# A nanobody against a helical, partly hydrophobic surface

The site on the target, the cichlid S100 calcium-binding protein beta, poses a mixed chemical problem. Its helices expose leucines, valines and phenylalanines, with acidic residues close by, so a nanobody has to cover a greasy surface while accommodating charge around it. No experimental measurements enter here: every structure and binding effect is a computational prediction.

Target sequence: MMTDLETSMATIIAVFQKYSEREGDKHKLKKGELKDLLHDELPDLMASVNDQAALDSLMESLDTDGDAECNFQEFMAFIATVTVCCHEFFKDEHE

Starting nanobody: QVQLQQSGGGLVQAGGSLRLSCAASGRSSIILFMGWFRQAPGKEREFVGGILYLGSGTTYADSVRGRFTISRDDAKATVYLQMNSLKPEDTAVYYCATMALNLDYPLSPNAKIWGQGTQVTVSS

Numbering runs sequentially along each chain, without an antibody scheme. All mutations are in the nanobody, and each design is built on the running best and compared with it.

## 1. Y53->E, L54->Y and Y105->H

This combination is worth a look, because it severely impairs predicted binding. Beforehand, Y53 in CDR2 makes a backbone hydrogen bond with target L45 and rests on target S48. L54 touches target C86, and Y105 in CDR3 touches target T64. The mutant cannot be placed reliably. A carboxylate near target D44 or crowding by the new tyrosine could be responsible, but neither is tested alone.

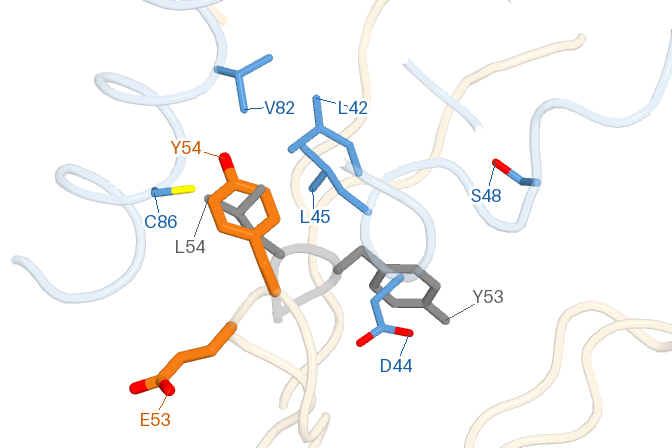
L54->Y and Y53->E near target D44, L45, S48 and C86, with old side chains gray, new ones orange and target residues blue. Dashes in these pictures mark polar contacts in a single prediction; the discussion ignores those that don't recur across predictions.

## 2. K112->N

Bottom line on K112->N: predicted binding is essentially unaffected. The CDR3 lysine forms a salt bridge with target D92, whereas asparagine finds no lasting partner. The bridge may be worth little, or small contact shifts elsewhere may compensate. The lysine stays.

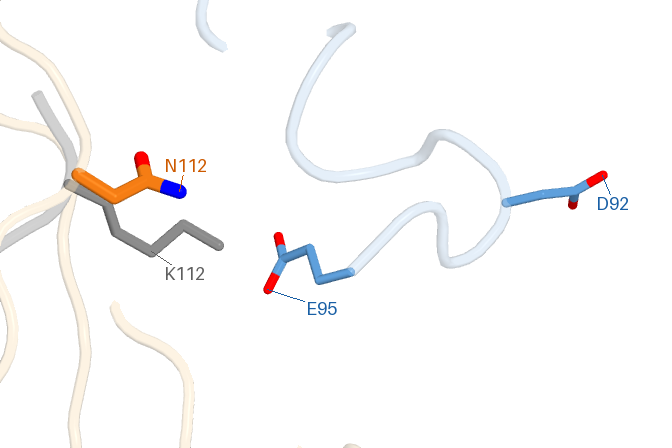
K112->N with target D92 and E95.

## 3. F33->V

If F33->V goes ahead, the running best is predicted to be outperformed. The CDR1 phenylalanine touches target F89, but the smaller valine reaches both F89 and F90. Framework F37 joins in against target F89, while framework F47 switches to target F90. Removing a bulky ring seems to let the target's aromatics settle in. This design becomes the running best.

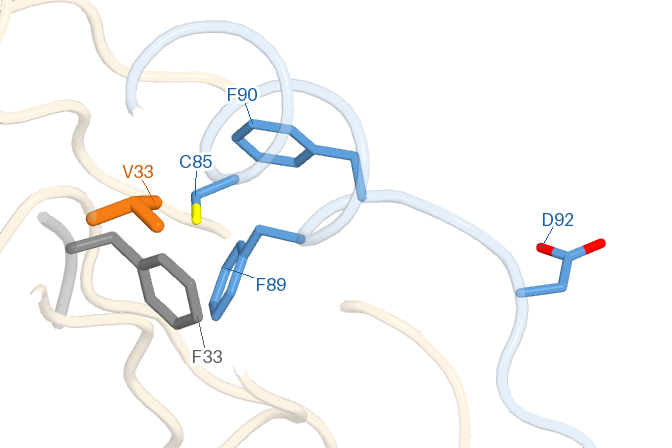
F33->V with target C85, F89, F90 and D92.

## 4. Y53->R and A97->G

If Y53->R and A97->G are made, the nanobody is expected to bind worse. Arginine keeps the backbone bond to target L45 and lies against target D44, L45 and S48, without forming a salt bridge. In CDR3, glycine gives up most of alanine's contact with target F89. Lost packing or a looser backbone could outweigh the hydrogen bonds gained elsewhere, though the arginine may share the blame.

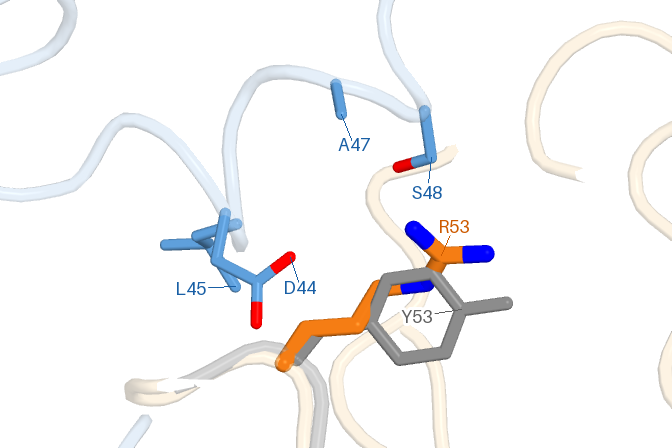
Y53->R with target D44, L45, A47 and S48.

## 5. S28->I and Y53->F

S28->I with Y53->F is worth a look, because predicted binding hardly moves. In CDR1, isoleucine trades serine's hydrogen bond to target D51 for packing on target D51 and A54. Phenylalanine reproduces the tyrosine's contacts with target L45 and S48, suggesting that the hydroxyl is dispensable. Neither mutation is kept.

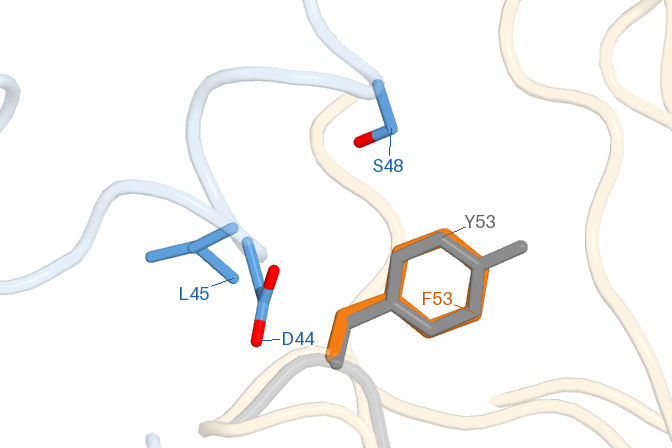
Y53->F with target D44, L45 and S48.

## 6. I30->L, M34->V and N102->D

Bottom line on these mutations: improved predicted binding. In CDR1, residue 30 keeps target L45 and exchanges target V49 for F78, so leucine's branching may suit this hydrophobic patch. Residue 34 only grazes target F89 before and after, and residue 102 in CDR3 has no stable partner in either form. Nearby D104 gains a backbone hydrogen bond to target S61. The credit cannot be divided, and all three mutations enter the running best.

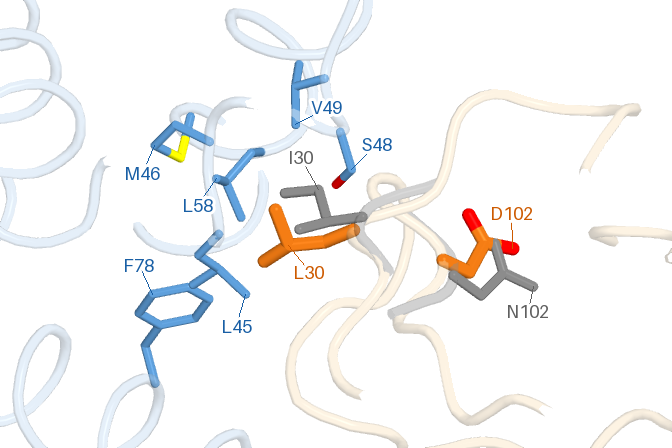
I30->L and N102->D, with target L45, V49, L58 and F78.

## 7. T98->G, L101->F and L103->I

If these CDR3 mutations go ahead, the running best is predicted to remain by far the better binder. Glycine loses threonine's glancing contact with target F89. F101 extends from target T81 to L58 and F78, while I103 swaps target L58 for S57, keeping target A54 and the backbone bond to S61. Elsewhere, framework R72 loses its hydrogen bond to target D44, and A97 leaves target F89. Perhaps the reshaped loop seats the whole nanobody less well.

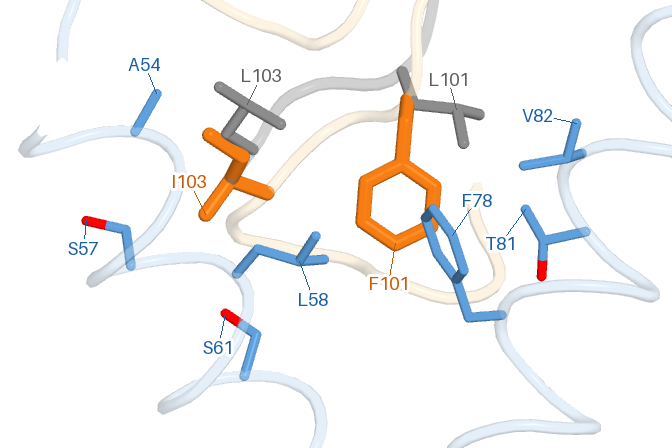
L103->I and L101->F with target A54, S57, L58, S61, F78 and T81.

## 8. S29->F

If S29->F is made, the nanobody should bind about equally well in the model. The CDR1 serine has no steady contact. Phenylalanine reaches target N50, while L101 slips off target T81. A ring probably gains little against a polar loop residue, and the serine is retained.

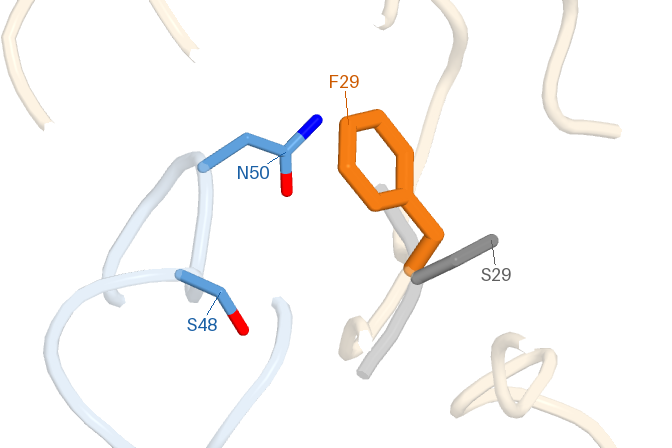
S29->F with target S48 and N50.

## 9. L54->I

L54->I is worth a look, because it leaves predicted binding about where it was. Both isomers pack against target V82 and C86, so this patch appears to accept either branching pattern. The backbone hydrogen bonds from G55 and S56 to target D44 disappear without an evident net cost. Leucine stays.

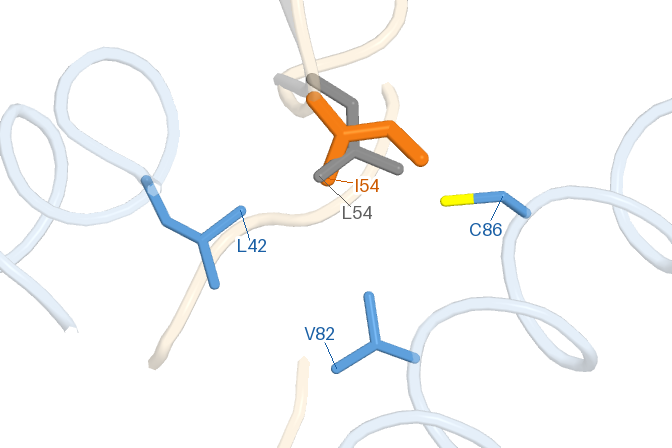
L54->I with target L42, V82 and C86.

## 10. Y105->E

Bottom line on Y105->E: no real change in computed binding. By now the tyrosine only brushes target S61, and glutamate does the same. The position probably lies too far out for its chemistry to matter much, and the running best stands.

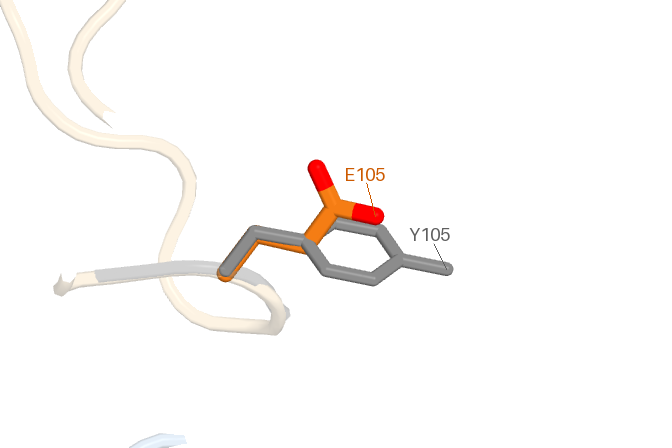
Y105->E, with no target residue near enough to be drawn.

## 11. G35->P and D104->L

If G35->P and D104->L go ahead, the running best is expected to remain the better binder. Leucine preserves residue 104's backbone bond to target S61. At the end of CDR1, proline grazes target D92 where glycine grazed F89. Meanwhile F37, A97 and K112 all lose their hold on target F89. Proline may distort the strand supporting that cluster, although its effect is not isolated.

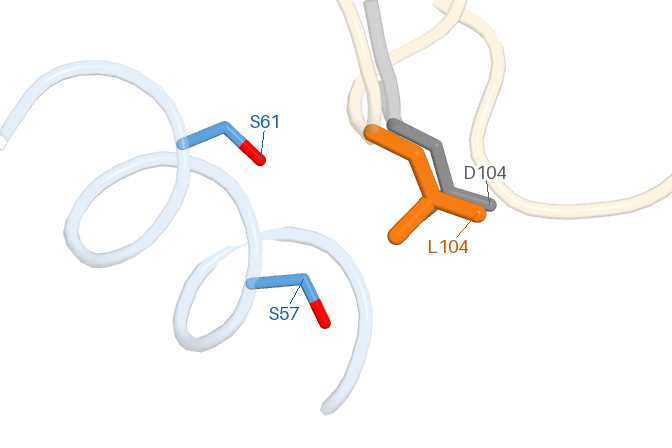
D104->L with target S57 and S61.

## 12. L30->K and P106->N

If L30->K and P106->N are made, the nanobody is predicted to bind far worse. L30 had covered target L45 and F78, and P106 in CDR3 had rested on target L58, S61 and F78. No trustworthy pose emerges for the mutant. Both mutations bring polar groups to a largely hydrophobic surface, where shedding their water would plausibly be costly.

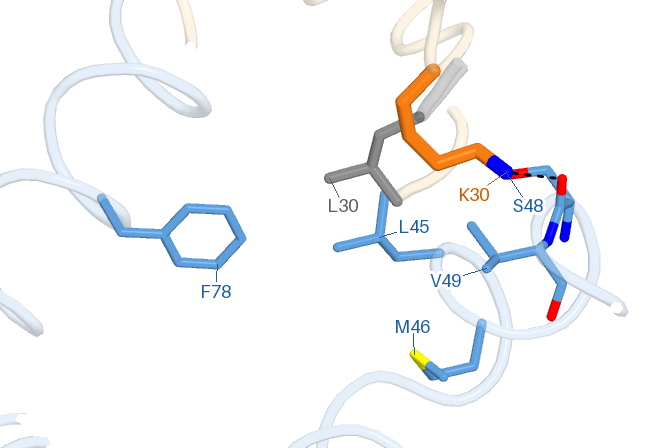
L30->K with target L45, M46, V49 and F78.

## 13. L30->F and M99->S

L30->F with M99->S is worth a look, because modelled binding stays about level. Phenylalanine keeps target L45 and F78 and adds M46, V49 and L58. In CDR3, serine retains target F89 but loses methionine's contact with target C85. Hydrogen bonds from R72 to target D44 and from L103 to target S61 also go. Gains and losses may cancel, and neither mutation is carried forward.

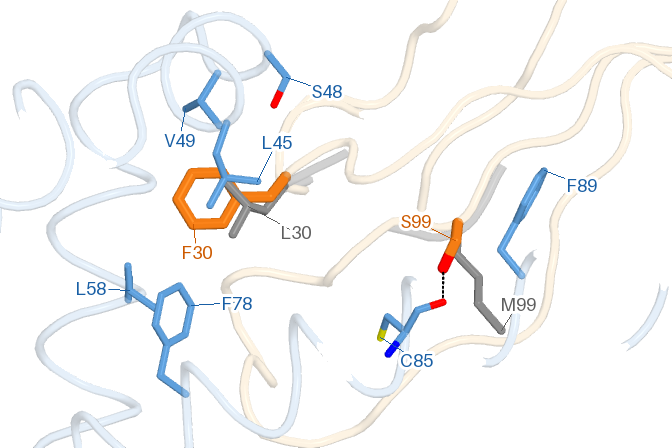
L30->F and M99->S with target L45, V49, L58, F78, C85 and F89.

## 14. G57->T and N110->T

Bottom line on G57->T and N110->T: better predicted binding. Residue 57 in CDR2 has no steady target contact in either form. In CDR3, T110 just grazes target C85, where asparagine had no partner. G55 and S56 lose their backbone bonds to target D44, so the contacts do not explain the gain. The threonines might steady their loops, and both join the running best.

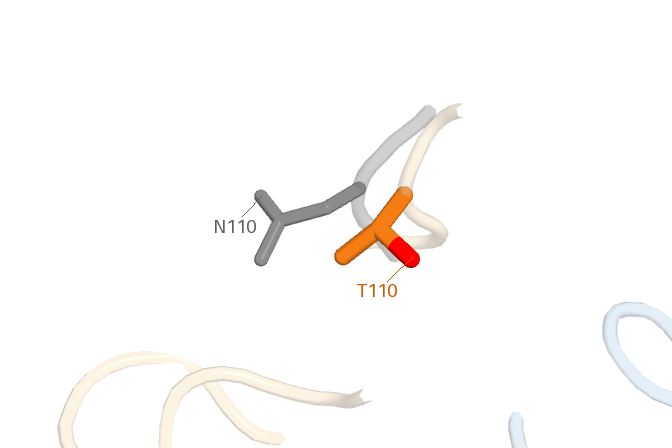
N110->T, with no target residue close enough to appear.

## 15. S108->R

If S108->R goes ahead, the running best is predicted to be roughly matched. The CDR3 serine skims target T81, and arginine finds no stable partner despite the target's many acids. The G55 and S56 backbone bonds to target D44 return with no clear benefit. The serine remains.

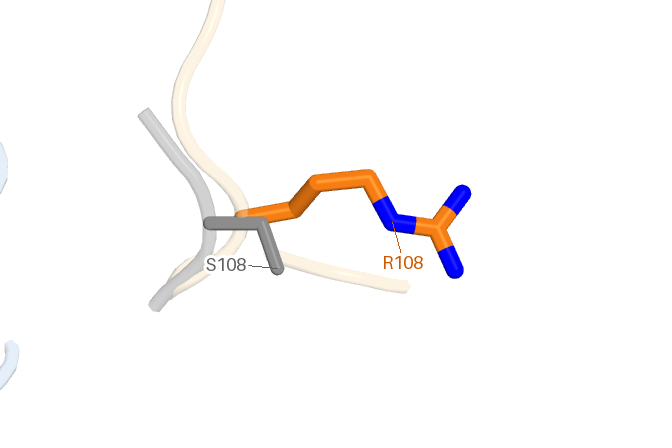
S108->R, with no target residue within drawing range.

## 16. M99->E

If M99->E is made, the nanobody is expected to bind worse. Methionine lies across target C85, E88 and F89, and glutamate keeps only C85 and F89. In CDR2, L54 leaves target V82 and C86, and S56 loses its hydrogen bond to target D44. Since neutral serine was tolerated here, albeit alongside L30->F, the likely problem is a negative charge beside target E88.

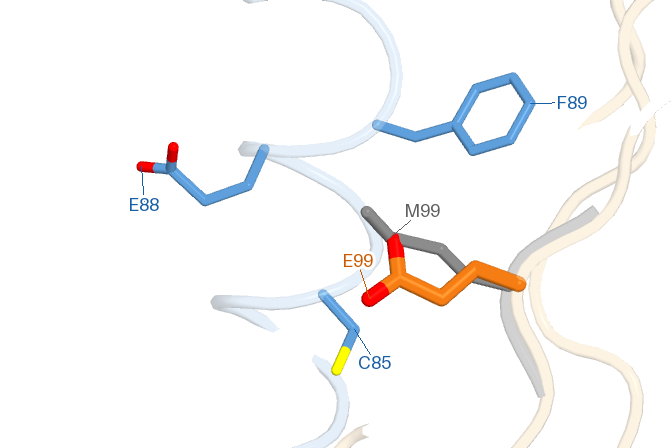
M99->E with target C85, E88 and F89.

## What this target wants

The best design overall is design 14, which carries I30->L, F33->V, M34->V, G57->T, N102->D and N110->T. It is predicted to bind far better than the starting nanobody, with a confidently modelled interface.

Final nanobody: QVQLQQSGGGLVQAGGSLRLSCAASGRSSLILVVGWFRQAPGKEREFVGGILYLGSTTTYADSVRGRFTISRDDAKATVYLQMNSLKPEDTAVYYCATMALDLDYPLSPTAKIWGQGTQVTVSS

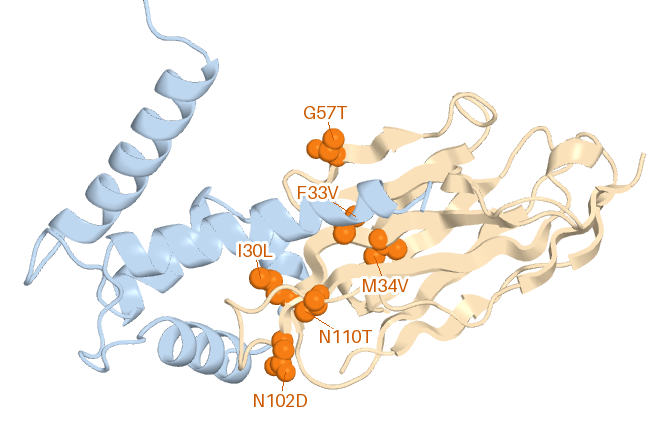
The final complex, with the target pale blue, the nanobody pale orange and side chains that differ from the start as orange spheres.

The predictions favor well-fitted hydrophobic packing in two regions. Target F89 and F90 are received by nanobody V33, F37, F47, A97 and M99, with L32, L52 and L54 covering the adjoining target V82, C85 and C86. A compact side chain at 33 is the only improvement traced to a single mutation. Position 54 takes leucine or isoleucine, and 99 appears to prefer an uncharged residue.

The other region, around target L45, L58, L62 and F78, is covered by nanobody L30, L103, P106 and L107, where the models favor staying nonpolar. An aromatic at 53 is also favored, its backbone bonding to target L45. Further hydrogen bonds run from S56 and R72 to target D44, and from the backbone of 103 and 104 to target S61.

The predictions argue against glutamate at 99. Less certainly, since they were tried only in combination, they discourage polar residues at 30 and 106, charge at 53, added bulk at 54 and 101, proline at 35, and glycine at 97 or 98. The substitutions tried singly at 29, 105, 108 and 112 make little computed difference.